Q: The target is a HEPN domain-containing protein from Pseudomonadota: MSFNPVEFYQLASILFGQQKGAAQYSESFTRTVISRAYYSAFLVARNQSGINKSTKDVHQEVRDYFRSSGKAKIANQLDDLRTRRNDADYQIDKNLTSRDSGIALKLSESILKEFKSI

The starting minibinder is: MEEIKRLLEQLIRAIERESGDEERAAEYVARIRALIEEGGPEGLLVAALIAIRFVEEGLSEEVDRLTYRLGKAIERAQRQ

Here is the predicted structure of the unmutated complex.
Amino acid sequence: MSFNPVEFYQLASILFGQQKGAAQYSESFTRTVISRAYYSAFLVARNQSGINKSTKDVHQEVRDYFRSSGKAKIANQLDDLRTRRNDADYQIDKNLTSRDSGIALKLSESILKEFKSI
Amino acid sequence: MEEIKRLLEQLIRAIERESGDEERAAEYVARIRALIEEGGPEGLLVAALIAIRFVEEGLSEEVDRLTYRLGKAIERAQRQ
């Protein structure tokens, strides 16, 4: 089965729906939703940019590409979403809730719709 | 839960092999292994969710597929 980056957004949506039933693990679901929402949007954006790198710098390069190409809104949304993903990964003590994962899903949705991937 | 454990172990090995951010990878893998060893079924679930989050830029299609499969295994377990 071929892999489609949009499937990570779909997974994020599924896990978002499961957060309420997760009880004491709700925050772990929330953080993973944010992560997958970002990654889906990033991969689609990278494919659209034609950048084909697998290094840490590629996230910045993709944002720079869209900013310099007259699509600053996409670059800003990717930047916001990556900041949220970094909070989910690095800010272990930060209180993240379904409001945070919901925002991440909406940002991801906006980016994916702009590229007509959904 | 055996499917989750199997996929998680495969994903951990792939992360260790492929990660460009060795310091971050080591930190995550240590947390994940501790949860697997000490957390029972609930620790395994949390470990799987953490491992999925680690997957970011610069990793392979193999890691992406393992992450996706692991997420689906979590979904199946939660529906039980």

A: All structures here are predicted, and every binding outcome is computed from them rather than measured.

Q: What happens in the first trial, Y28F in the binder's helix 2?

A: Predicted affinity is about the same. Y28 hydrogen-bonds to the backbone of the target's D89, whereas phenylalanine, lacking the hydroxyl, makes no lasting contact. That bond seems dispensable, though new contacts may compensate, including a salt bridge from the binder's R53 to D89. The edit is not kept.

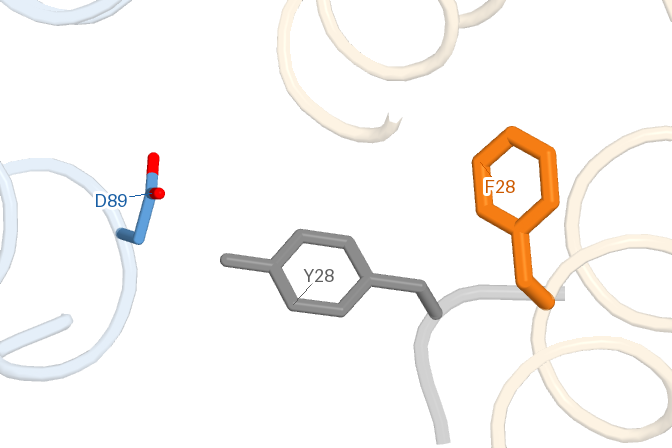
Y28F near the target's D89, with the old side chain gray, the new one orange and target residues blue, as in all close-ups. Only one of the repeated predictions is pictured each time, with dashes for its possible hydrogen bonds; the discussion ignores those that don't recur across predictions.

Q: What about L49D, in helix 3?

A: It ranks worse. L49 lies against the target's S28, F29 and T32, and its backbone hydrogen-bonds to T32. The aspartate variant has no reliable predicted placement, plausibly because a short, charged side chain is costly to bury beside an aromatic ring.

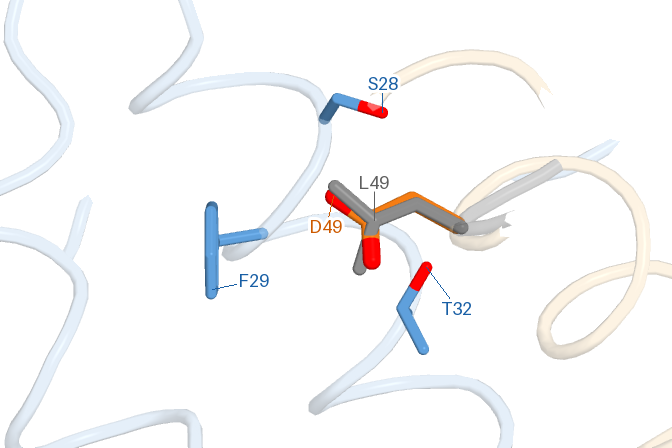
L49D laid onto the earlier design's pose, beside the target's S28, F29 and T32.

Q: How does T67W, in helix 4, fare?

A: A weaker binder is expected. T67 only grazes the target's F8, L11 and R36, and with tryptophan the binding arrangement becomes uncertain. The large ring may need more room than this gap offers.

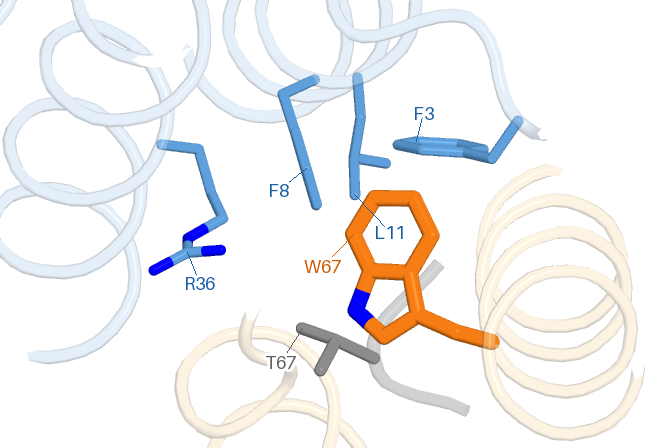
T67W with the target's F3, F8, L11 and R36.

Q: And E42L, in helix 3?

A: Predicted affinity decreases. E42 both rests against the target's Y25 and hydrogen-bonds to it. Leucine cannot make that side-chain bond, which may be why the variant finds no convincing position on the target.

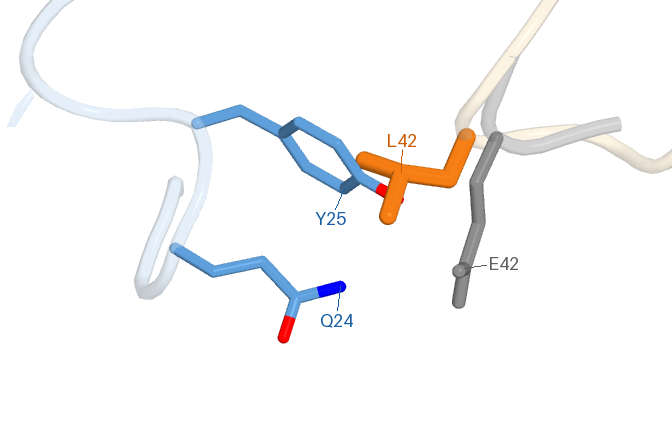
E42L superimposed on the earlier design's pose, near the target's Q24 and Y25.

Q: What does E61T do in helix 4?

A: It is predicted to be tolerated, with little change in rank. E61 only brushes the target's F3, while threonine settles against S2 and F3. The closer contact brings no clear benefit, so the starting design remains the best design so far.

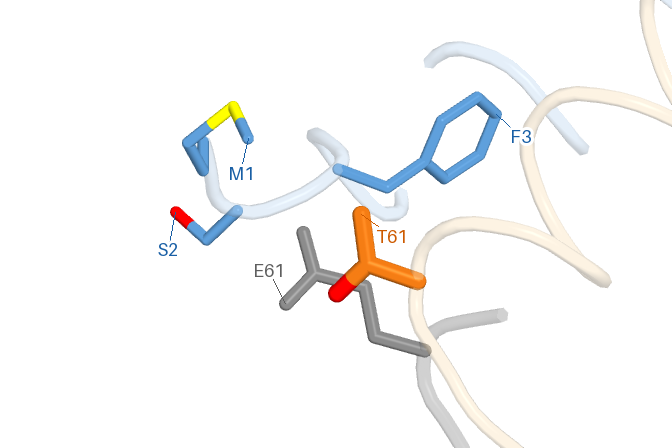
E61T beside the target's M1, S2 and F3.

Q: What comes of L49F?

A: This edit is predicted to be damaging. Leucine's packing against the target's S28, F29 and T32 gives way to an uncertain complex. Phenylalanine is also hydrophobic, so its bulk or flat shape is the likelier difficulty.

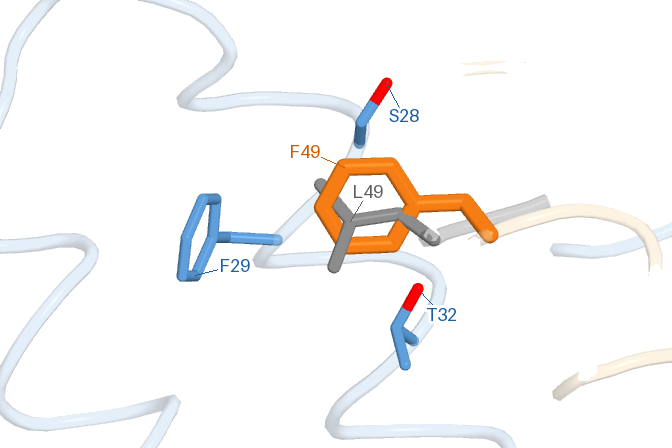
L49F with the target's S28, F29 and T32.

Q: What about E56A, in the loop after helix 3?

A: The variant ranks worse. E56 forms a salt bridge with the target's R85, although it also sits near the like charge of D89. Alanine removes both the attraction and the repulsion, and no dependable binding mode emerges, suggesting that glutamate is helpful on balance.

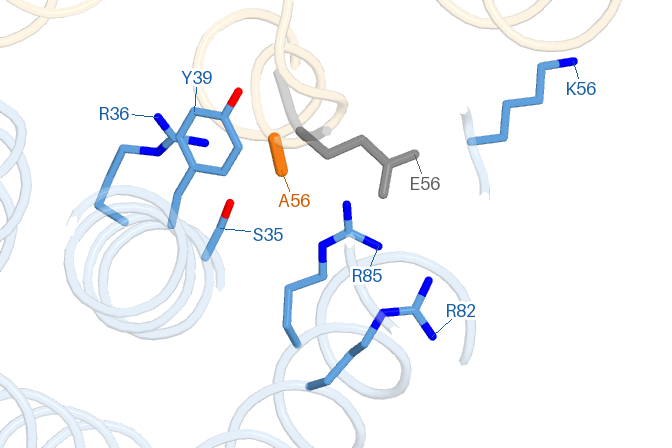
E56A among target residues including R36, Y39 and R85.

Q: How does I52Y, in helix 3, turn out?

A: It is expected to be a weaker binder. I52 nestles against the target's T32 and R36, with a backbone hydrogen bond to R36. The tyrosine variant cannot be placed with confidence; perhaps its long ring does not fit where a compact, branched side chain does.

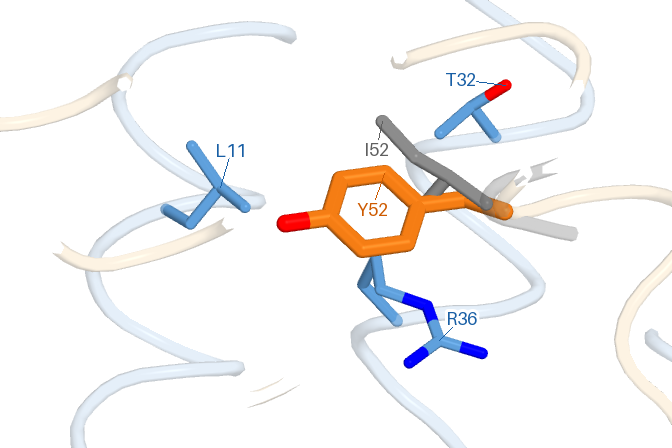
I52Y near the target's L11, T32 and R36.

Q: And R53K, next door?

A: Predicted affinity drops. R53 hydrogen-bonds to the side chain and backbone of the target's S28 and lies along R31, T32 and S35. Lysine keeps the charge, yet leaves the docking uncertain. Arginine's longer reach and broad, hydrogen-bonding tip probably matter here.

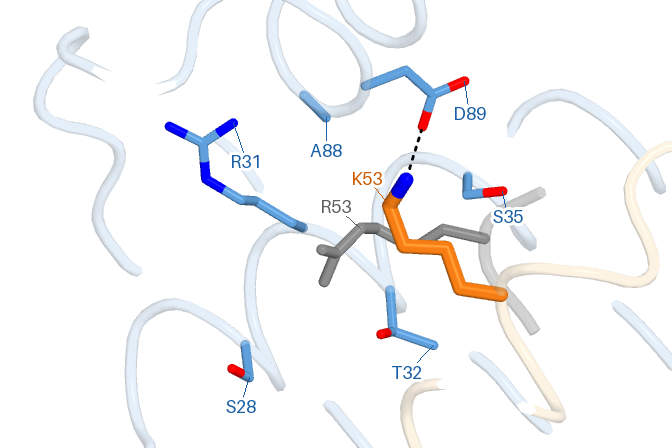
R53K with the target's S28, R31, T32, S35 and D89.

Q: What is the result of E56L?

A: It ranks below the starting design, which is still the best design so far. Leucine offers more packing surface than alanine but cannot form the salt bridge to the target's R85 either, and again no reliable complex is predicted. Both results point to a need for the acidic group.

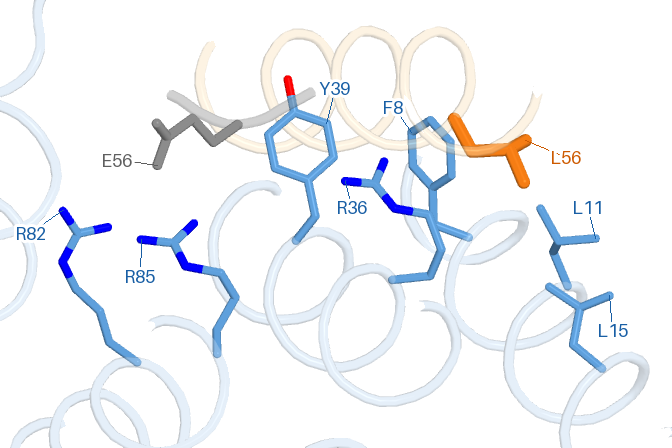
E56L laid onto the earlier design's pose, with target residues including R36, Y39 and R85.

Q: What happens with Y68V, in helix 4?

A: Predicted affinity increases greatly, and this becomes the best design so far. Tyrosine lies against the target's E7 and L11, whereas valine meets F3 and F8. A small hydrophobic side chain may let the helix sit more comfortably on those rings.

Elsewhere, the binder's R53 gains a salt bridge to the target's D89, E57 reaches S54, and E61 bonds to the backbone of F3, while D64 loses its bond to Y39. Most of those shifts also accompany Y28F without benefit, so the local fit is the likelier explanation.

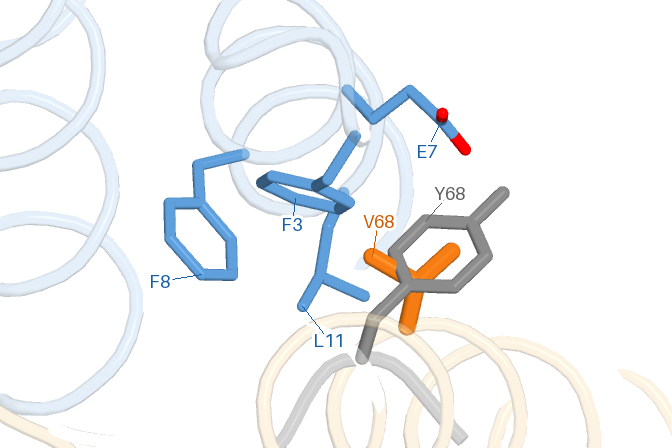
Y68V with the target's F3, E7, F8 and L11.

Q: From that design, what does V68L do?

A: It ranks worse, so valine stays. Leucine keeps the contacts with the target's F3 and F8 and adds E7 and L11, the residues tyrosine touches. Meanwhile, the binder's E57 leaves the target's S54, and E61 loses its bond to F3. Touching more residues need not help: the extra length may nudge the helix out of place.

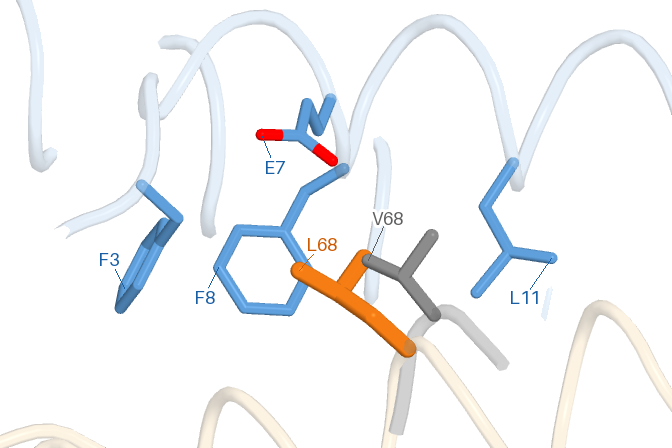
V68L beside the target's F3, E7, F8 and L11.

Q: What about E57L, in the loop?

A: Predicted affinity hardly moves. E57 contacts the target's S54 and H59 and hydrogen-bonds to H59. Leucine gives up that bond but adds packing on Y39 and F42 and a backbone bond to Y39. The exchange appears roughly even, and the edit is not carried forward.

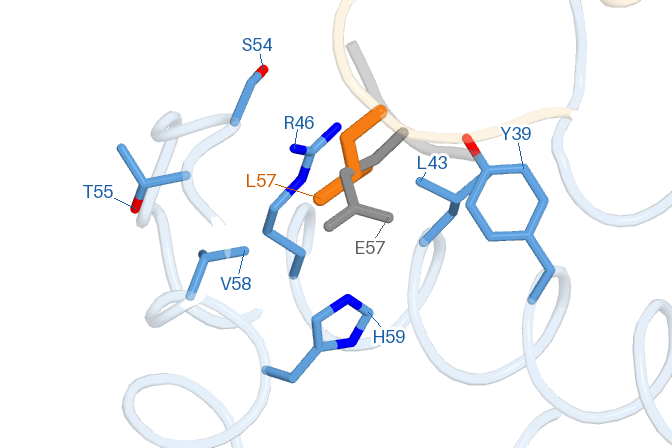
E57L among target residues including Y39, S54 and H59.

Q: How does V63T, in helix 4, fare?

A: It is expected to be a much stronger binder, and joins Y68V in the best design so far. Neither valine nor threonine makes lasting contact with the target here. Elsewhere, the binder's I52 backbone bonds to the target's R36, R53 to the backbone of S28, and E56 to Y39, while R53 loses its salt bridge to D89. Replacing a methyl with a hydroxyl may subtly reposition helix 3 and the loop, but the contacts do not show how.

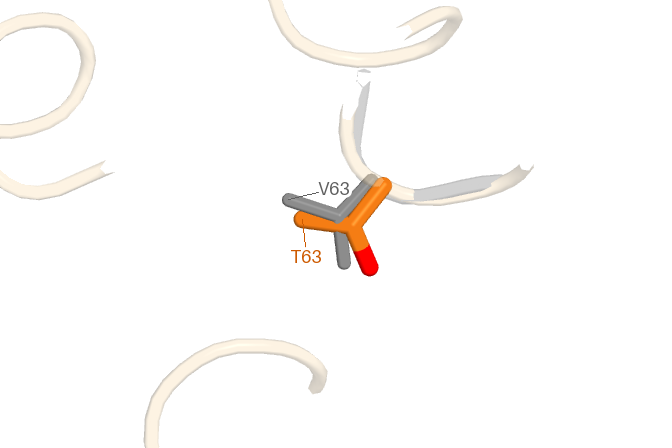
V63T, with no target residue close enough to be drawn.

Q: What does L49F do in this new background?

A: Predicted affinity decreases again. This time the contacts can be read: phenylalanine keeps the target's S28, F29 and T32 and also reaches L15. However, the binder's L45 loses contact with F29, and R53 loses its bond to the backbone of S28. The ring seems to fit only at its neighbours' expense.

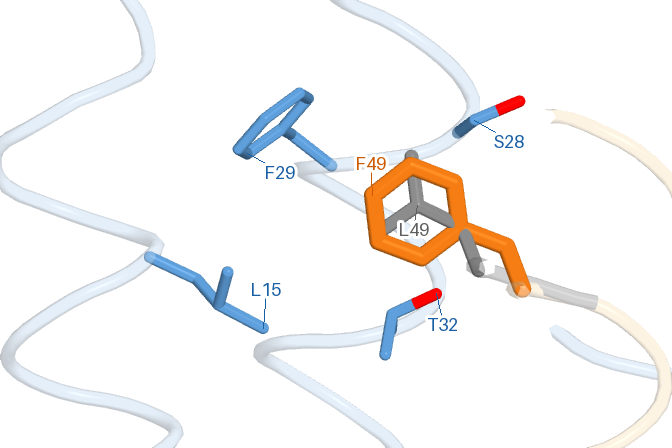
L49F with the target's L15, S28, F29 and T32.

Q: And E61D?

A: It ranks about level with the best design so far, and is not kept. Like glutamate in this design, aspartate lies against the target's S2 and F3 and bonds to the backbone of F3. The shorter acid appears to do the same job.

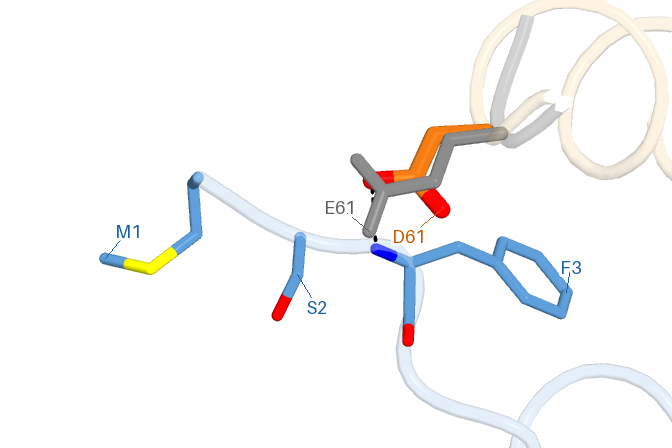
E61D near the target's M1, S2 and F3.

Q: What comes of Q78L, near the end of helix 4?

A: The edit is predicted to be damaging. Both side chains touch the target's Q18 and F29, so the local contacts do not explain it. Farther off, the binder's R53 trades its bonds to the target's S28 and T32 for links to R36 and D89, and I52 loses its backbone bond to R36. The interface may have shifted slightly.

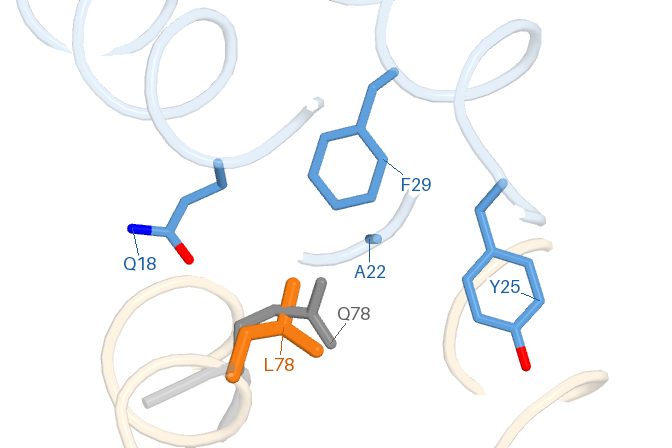
Q78L with the target's Q18, A22, Y25 and F29.

Q: What about L49E?

A: It ranks far worse. Leucine's contacts with the target's S28, F29 and T32 give way to a complex with no trustworthy arrangement. Glutamate is closer to leucine in size than aspartate is, so burying a charge looks like the problem the two acids share.

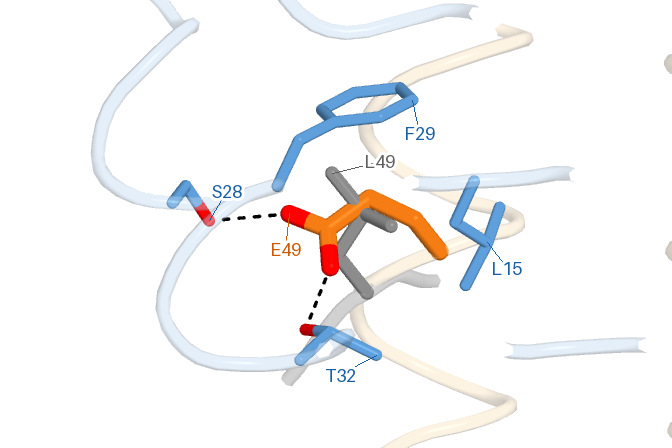
L49E beside the target's L15, S28, F29 and T32.

Q: How does G71A, in helix 4, turn out?

A: Predicted affinity falls sharply. Glycine only skims the target's L11 and L15, while alanine's methyl rests on L11. Some new contacts form, but the hydrogen bonds from the binder's I52, R53 and E56 to the target's R36, S28 and Y39, respectively, are lost. Although alanine usually favors helices, even a methyl may wedge these surfaces apart.

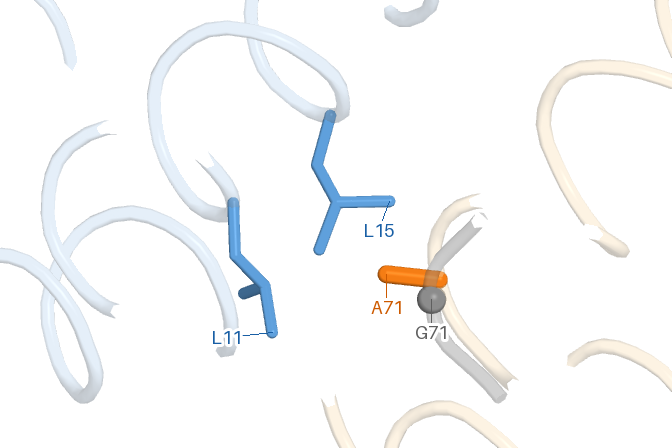
G71A facing the target's L11 and L15.

Q: Which design is best overall?

A: The one carrying Y68V and V63T, which ranks far better than the start and has a confidently predicted interface: MEEIKRLLEQLIRAIERESGDEERAAEYVARIRALIEEGGPEGLLVAALIAIRFVEEGLSEETDRLTVRLGKAIERAQRQ

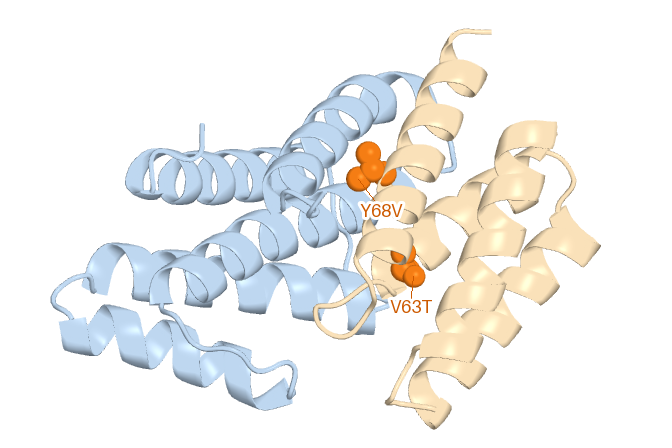
The whole final complex, with the target pale blue, the binder pale orange and the side chains that differ from the start as orange spheres.

Q: What does this target want from a binder?

A: On helix 3, the predictions favor medium-sized aliphatic side chains against the target's F29, T32 and R36: leucine at 49 rather than an acid or a ring, and isoleucine at 52 rather than tyrosine. They also favor specific polar partners: the binder's R53 for the target's S28 and T32, E56 for R85 and Y39, and E42 beside Y25.

On helix 4, they favor small side chains facing the target's F3, F8, L11 and L15, namely T67, V68 and G71; every larger residue tried at those positions ranks worse. Glutamine is preferred to leucine at 78, and threonine to valine at 63, whose effect seems indirect. Binder positions 28, 57 and 61 accept the substitutions tried. Overall, the predictions argue against burying charge at 49, stripping the interface of its key polar groups, or adding bulk just to touch more of the target.